The target was a Mut7-C RNAse domain-containing protein from unclassified Candidatus Bathyarchaeota.

Target sequence: MKFVADGMLGRLARWMRLLGEDVLYLKDTEDEELIEAALEEKRALLTSDVALYRRAKAQNVNAYAVEGKTESDRLAEIARIFRIPLEADPNRSRCAICNGSTVATQKRRIEGKVPGKVFARNMDFWMCSSCGKIYWKGGHWLNIDLVLQDVKRILKEDKGIKRVTRS

Starting minibinder sequence: NLLEALARKYPGLSEETIAELLRLIKGAKEDMTEEDILRFYKDEALIIFEDAGIEDEEEALEIFREIIRAFFRALQ

The two are predicted to dock like this:
Amino acid sequence: MKFVADGMLGRLARWMRLLGEDVLYLKDTEDEELIEAALEEKRALLTSDVALYRRAKAQNVNAYAVEGKTESDRLAEIARIFRIPLEADPNRSRCAICNGSTVATQKRRIEGKVPGKVFARNMDFWMCSSCGKIYWKGGHWLNIDLVLQDVKRILKEDKGIKRVTRS
Amino acid sequence: NLLEALARKYPGLSEETIAELLRLIKGAKEDMTEEDILRFYKDEALIIFEDAGIEDEEEALEIFREIIRAFFRALQ
Repeated sequence: MKFVADGMLGRLARWMRLLGEDVLYLKDTEDEELIEAALEEKRALLTSDVALYRRAKAQNVNAYAVEGKTESDRLAEIARIFRIPLEADPNRSRCAICNGSTVATQKRRIEGKVPGKVFARNMDFWMCSSCGKIYWKGGHWLNIDLVLQDVKRILKEDKGIKRVTRS
Repeated sequence: NLLEALARKYPGLSEETIAELLRLIKGAKEDMTEEDILRFYKDEALIIFEDAGIEDEEEALEIFREIIRAFFRALQ
């Protein structure tokens, strides 16, 4: 499944890309351009704007109105609805900034392009083939692991709450 | 604590937003200087600020720099 996210969902798009999802993020774009992108590339449209959601559905776009209040709530919601794996794998990840493919890159080609301690302490690097952004374990991957822990807790607590309230 | 102090200093930013900025810094603190973090996480921080309604890049980066400084001071 491919996605397009409206301009208020930049943080959600970043997390989804790190999980390996193809997410087009269009800031400062009119509703019609978002709908056209969704139709042309067969993308699910993610928005918190109910009016845009309704317009997109009327034009047969696969649209979803995001209701979560926190980023962990939003990511949990989307992962449940679209069955997105909650696994951070650098070899499946996409660039958080530009949606480009990330590719494993030889350490020697990274020298001088990251801080010295980052270079010295890491053996594996990935580079975005479109924008050149460099990724390594420890930085972004520690952050996404913490977010995924929150998301998994939220999904388990919803099940636990349902079981308790049935009693 | 640090999150509560920053939330009071920046009432236009939610605690969730500040927590996310602190997570970026926490993930980088072992391997990067304060200036490295500002340089290498600029784009991520700008996305977080834009979603939070701070679209002025200079304002956002100044706040980010202040949060980075506060984080490192609290480690002492």

All structures and binding outcomes here were computed, and none was checked by experiment.

The first mutant combined p.Arg23Met and p.Leu46Glu. Arg23, in the binder's second helix, had rested against the target's Leu146 and made a backbone hydrogen bond to its Asn143, while Leu46, in the third helix, had no lasting contact with the target. From the predictions, it would seem that the pair left affinity higher, and this mutant became the current lead. Met23 kept the backbone bond and lay against Asn143, whereas Glu46 stayed out of contact. Elsewhere, the binder's Thr17 gained a hydrogen bond to the target's Arg11, and the binder's Glu16 lost its salt bridge to that arginine. Uncharged methionine may have suited this helical surface better than arginine, but neither swap was tested alone.

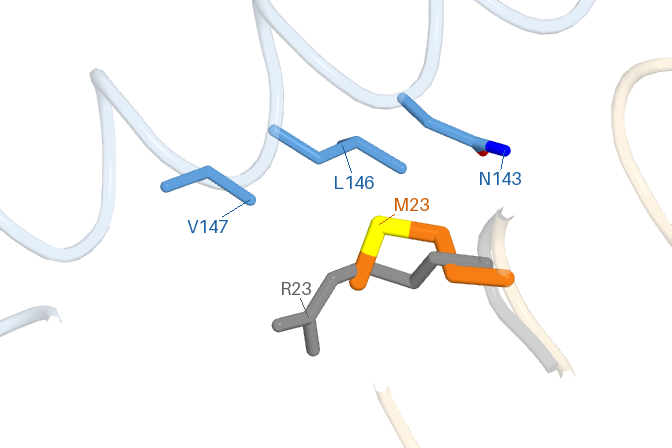
The p.Arg23Met swap is shown with the old side chain in gray, the new one in orange, and the target's Asn143, Leu146 and Val147 in blue. These views use one predicted model apiece and draw its polar contacts as dashes; only those that persist from model to model count as bonds in the text.

The next mutant carried p.Thr17Leu, at the second-helix threonine that hydrogen-bonded to the target's Arg11. Put simply, the swap was predicted to make the binder stick far less tightly, and it was dropped. No reliable bound arrangement emerged, so there were no new contacts to inspect. Leucine is larger than threonine and has no hydroxyl, and a greasy side chain may have been hard to accommodate beside the charged arginine.

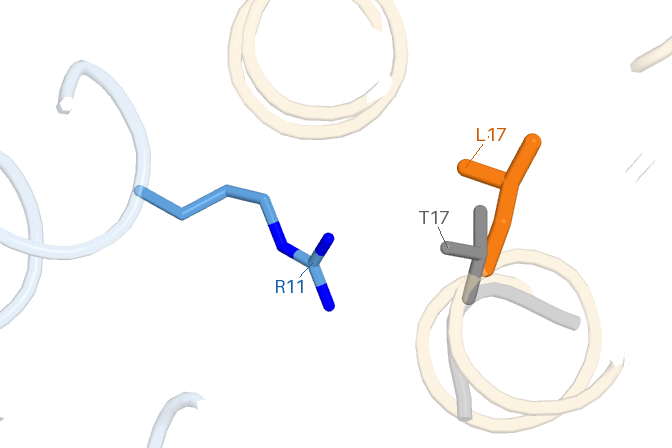
The p.Thr17Leu swap is overlaid on the current lead's pose, beside the target's Arg11.

In the binder's third helix, p.Glu50Asp shortened a side chain that lay against the target's Lys27 and formed a salt bridge with it. When this swap was applied, predicted binding went down sharply, and the current lead stayed. The mutant could not be placed on the target with confidence. Aspartate keeps the negative charge but is one methylene shorter, which suggested that reach mattered here.

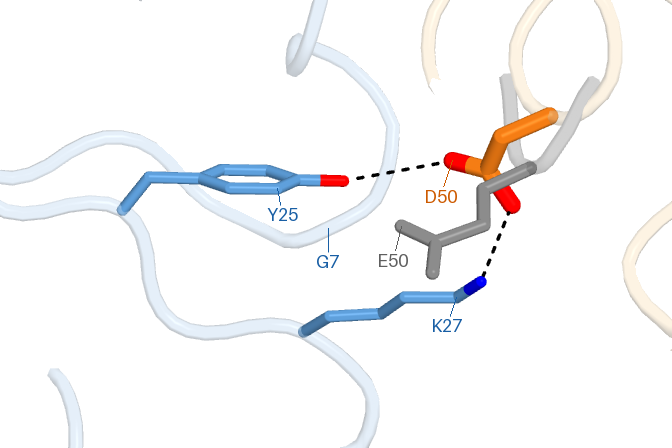
The p.Glu50Asp swap is shown with the target's Gly7, Tyr25 and Lys27.

Two third-helix swaps, p.Glu44Asn and p.Asp51Glu, came together. Glu44 had touched the target's Ile97 and formed a salt bridge with its Lys133. Asp51 had nestled against the target's Gly10 and Arg11, hydrogen-bonding to their backbone. The pair appeared to leave predicted affinity lower and was not kept. Asn44 only grazed the target's Arg14, Ile97 and Lys133. Glu51 reached the target's Met8 and formed salt bridges with its Arg11 and Arg74, but no longer bonded to Gly10. The new charge pairs may not have repaid the lost interactions, although the cost could not be assigned to either swap.

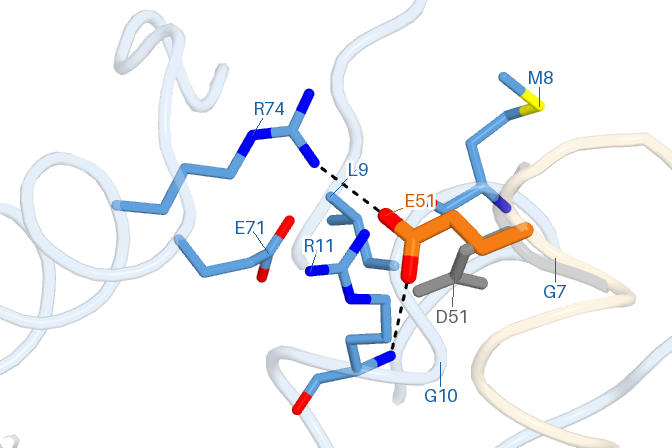
The p.Asp51Glu swap is shown among target residues including Met8, Gly10, Arg11, Glu71 and Arg74.

In the loop between the binder's second and third helices, p.Asp31Glu lengthened a residue that formed a salt bridge with the target's Arg121. In short, the modelled binder stuck more tightly, and this mutant became the current lead. Glu31 gave up the salt bridge, settled against the target's Val118 and hydrogen-bonded to its Asn122 and Trp136. The extra methylene probably let the carboxylate reach these partners while adding some nonpolar contact. The gain came even though the binder's Thr17 lost its hydrogen bond to the target's Arg11.

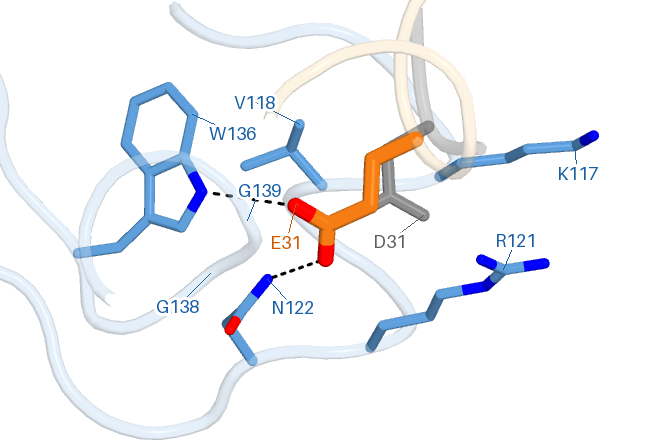
The p.Asp31Glu swap is shown with target residues including Val118, Arg121, Asn122 and Trp136.

The swap p.Glu16Asp shortened a second-helix residue that leaned on the target's Thr70 and hydrogen-bonded to the backbone of its Glu71. With it applied, computed binding went up, and the mutant took over as the current lead. Asp16 kept those contacts and added a salt bridge and a backbone hydrogen bond to the target's Arg11, despite sitting near the like charge of Glu71. The binder's Thr17 regained its bond to Arg11, and its Glu20 gained one to the target's Trp15. The shorter acid seemed to let this stretch of helix fit more closely around the arginine.

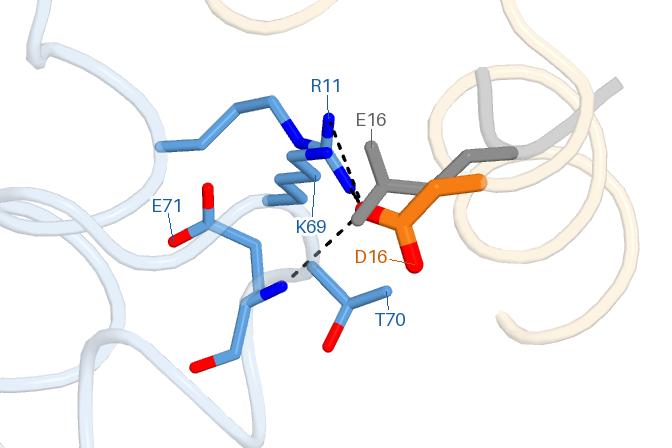
The p.Glu16Asp swap is shown with the target's Arg11, Lys69, Thr70 and Glu71.

Another mutant paired p.Met23Gln with p.Glu31Ala. By then the binder's Met23 lay against the target's Trp15, Asn143 and Val147, with its backbone bonded to Asn143, while Glu31 touched the target's Val118 and bonded to its Asn122 and Trp136. It would seem that these swaps left predicted affinity much lower, and both were discarded. Gln23 touched only Asn143 and lacked the backbone bond. Ala31 contacted the target's Lys117 and Val118 but had no side-chain group for hydrogen bonding. Losing the nonpolar fit at position 23, the polar bonds at position 31, or both could have explained the drop.

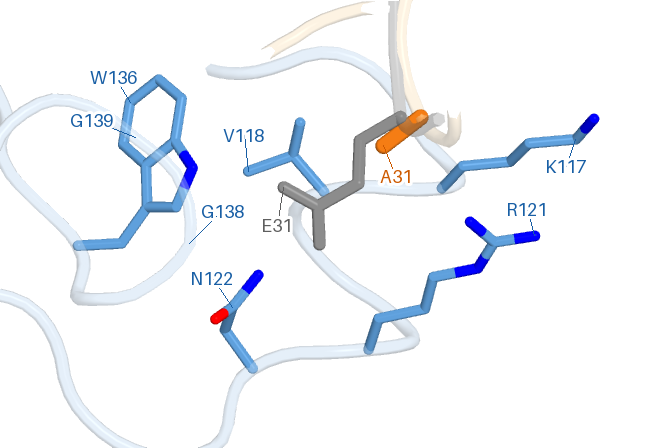
The p.Glu31Ala swap is shown with target residues including Lys117, Val118, Asn122 and Trp136.

Next came p.Glu20Asp with p.Ile47Met. The binder's Glu20 had formed salt bridges with the target's Arg11 and Arg14 and a hydrogen bond with its Trp15, and the binder's Ile47 had sat against the target's Gly10. Put simply, this mutant was expected to stick much less tightly, so the current lead stood. Asp20 held the salt bridges but lost Trp15, and Met47 lay against the target's Arg14 and Ile97 instead of Gly10. The binder's Met23 and Asp51 also lost their hydrogen bonds to the target's Asn143 and Gly10, respectively. Either swap might have disturbed the seating of the helices, even with the charge pairs intact.

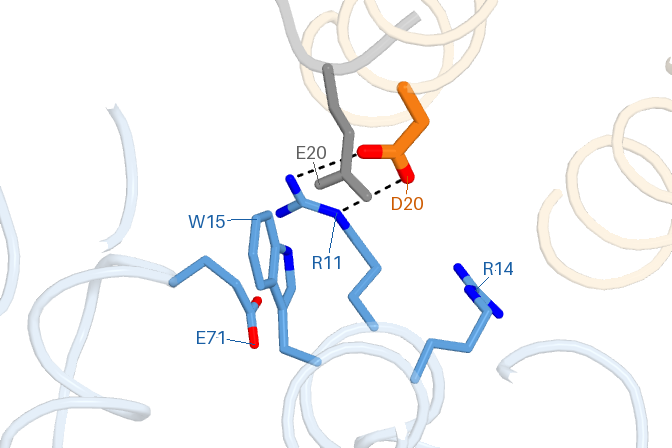
The p.Glu20Asp swap is shown with the target's Arg11, Arg14, Trp15 and Glu71.

The single swap p.Ile47Ser also replaced the third-helix isoleucine that covered the target's Gly10. Predicted binding fell steeply, and the swap was rejected. Ser47 merely brushed the target's Arg14. The binder's Asp51 picked up bonds to the target's Arg14 and Tyr25, but its Asp16 lost hold of the target's Thr70 and Glu71, and its Glu20 lost the target's Trp15. Glycine leaves an open patch on a surface, and branched isoleucine probably filled it in a way that small, polar serine could not.

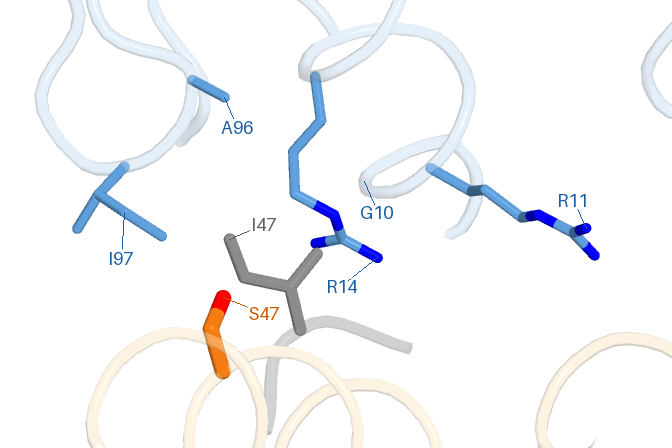
The p.Ile47Ser swap is shown with target residues including Gly10, Arg11, Arg14 and Ile97.

With p.Thr17Asn, the binder's hydroxyl that bonded to the target's Arg11 gave way to an amide. The swap seemed to leave predicted affinity about where it was, and the current lead kept Thr17. Asn17 hardly met Arg11. The binder's Glu44 and Ile47 gained contact with the target's Arg14, and its Glu50 bonded to the target's Tyr25, while its Asp16 and Asp51 lost backbone-mediated bonds to the target's Arg11 and Gly10, respectively. The threonine's hydrogen bond thus looked dispensable, and leucine's earlier result more likely reflected its bulk or greasiness.

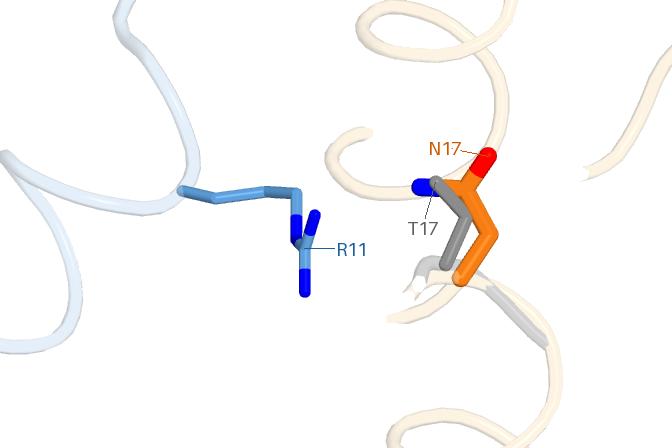
The p.Thr17Asn swap is shown beside the target's Arg11.

A further mutant joined p.Thr17Ser to p.Phe40Gln. Thr17 had bonded to the target's Arg11, and Phe40, in the binder's third helix, had pressed against the target's Val114 and made a backbone hydrogen bond to its Lys133. In plain terms, the binder was predicted to stick far less tightly, and neither swap was retained. No trustworthy pose was found. Since serine keeps a hydroxyl and position 17 had tolerated asparagine, the missing aromatic ring was the likelier cause, though this mutant could not establish that.

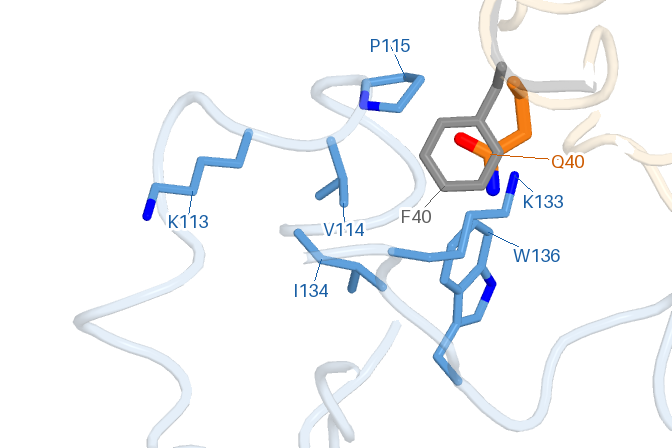
The p.Phe40Gln swap is overlaid on the current lead's pose, near target residues including Val114, Pro115 and Lys133.

The swap p.Phe40Thr changed only that phenylalanine, with its contacts to the target's Val114 and Lys133. Once it was applied, computed binding went down greatly, and the current lead remained. Again the binder had no dependable placement. Threonine can make the same backbone bond in principle, so the loss pointed to the large nonpolar ring, which may have anchored the helix on the target or supported the binder's own fold.

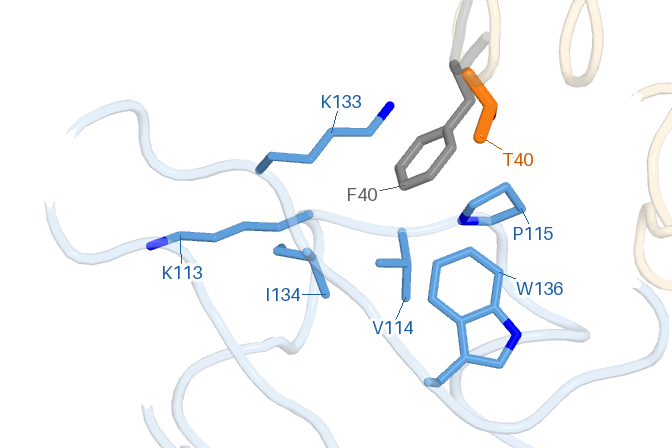
The p.Phe40Thr swap is overlaid on the current lead's pose, near target residues including Val114, Pro115 and Lys133.

In p.Asp51His, an imidazole ring replaced the binder carboxylate that sat against the target's Gly10 and Arg11 and bonded to their backbone. The predictions suggested that this left affinity far lower, and it was set aside. His51 touched the target's Met8 and Arg11 but made neither hydrogen bond. A short acid is well suited to accepting bonds from exposed backbone NH groups, as found near the start of a helix. Histidine apparently could not reproduce that geometry, and the longer glutamate had earlier managed it only in part.

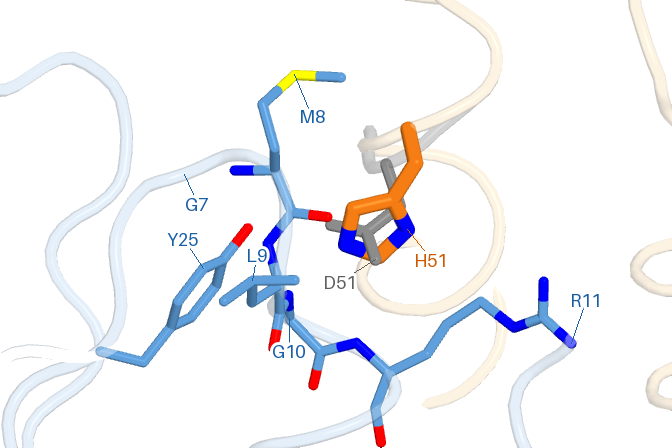
The p.Asp51His swap is shown with target residues including Met8, Gly10 and Arg11.

The swap p.Glu20Gln removed the charge from the second-helix residue that engaged the target's Arg11, Arg14 and Trp15. Put simply, the modelled binder stuck much less tightly, and Glu20 was kept. Gln20 lost those partners and rested against the target's Glu71, while the binder's Asp16 lost its hydrogen bonds to the target's Arg11 and Glu71. A new salt bridge from the binder's Asp51 to Arg11 did not compensate. Because glutamine is nearly the same size as glutamate, the negative charge appeared to be what mattered.

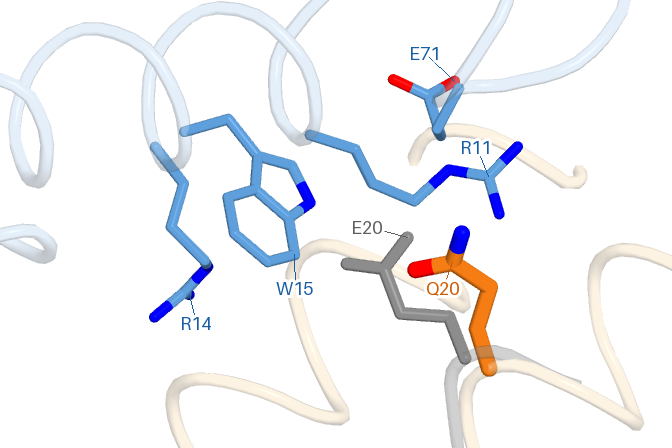
The p.Glu20Gln swap is shown with the target's Arg11, Arg14, Trp15 and Glu71.

With p.Glu44Tyr, an aromatic side chain replaced the binder glutamate that touched the target's Ile97 and paired with its Lys133. Predicted binding went down, and the swap was not adopted. Tyr44 spread across the target's Arg14, Ile97, Lys133 and His140 but could form no salt bridge. The binder's Asp43 took over the pairing with Lys133, perhaps softening the loss, and its Glu50 no longer lay against the target's Lys27. Broader contact seemed a poor substitute for a well-placed charge, consistent with the earlier Asn44 mutant.

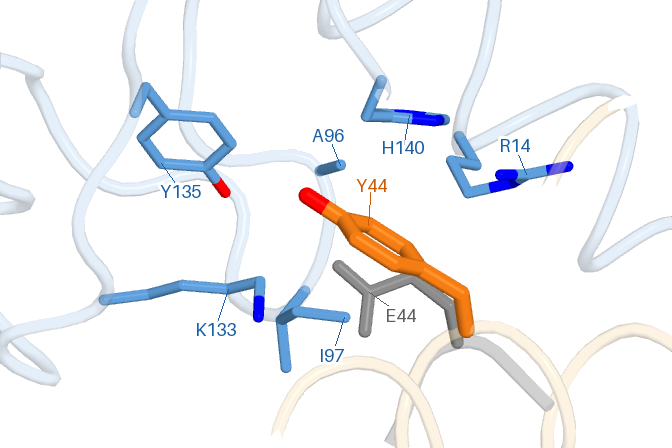
The p.Glu44Tyr swap is shown with target residues including Arg14, Ile97, Lys133 and His140.

The best design overall was the sixth mutant, which carried p.Glu16Asp, p.Arg23Met, p.Asp31Glu and p.Leu46Glu. It was predicted to bind far better than the starting design, with a confidently modelled interface.

Final sequence: NLLEALARKYPGLSEDTIAELLMLIKGAKEEMTEEDILRFYKDEAEIIFEDAGIEDEEEALEIFREIIRAFFRALQ

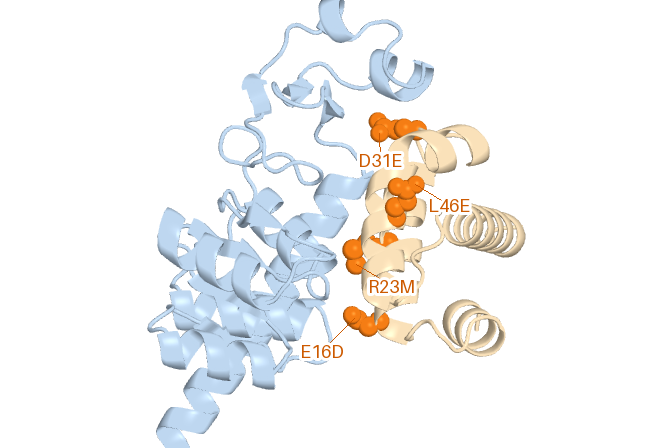
The whole final complex is shown with the target in pale blue, the binder in pale orange, and the side chains that differ from the start as orange spheres.

For this target, the predictions favored a binder with acids of the right length. Around the target's Arg11 and Arg14, they favored a short Asp16 and a longer Glu20, with Asp51 meeting the backbone of the target's Gly10 and Arg11. Glutamate was preferred at binder position 31 to reach the target's Asn122 and Trp136, at 44 to pair with its Lys133, and at 50 to pair with its Lys27.

The predictions also favored nonpolar side chains among these acids: Phe40 against the target's Val114, Ile47 over its Gly10 and, less certainly, Met23 against its Trp15 and Val147. Binder position 17 accepted threonine or asparagine, and Glu46 had no demonstrated role. The changes to avoid, by these predictions, were leucine at 17, removing the charge at 20, 44 or 51, shortening Glu50, and putting small polar residues at 40 or 47.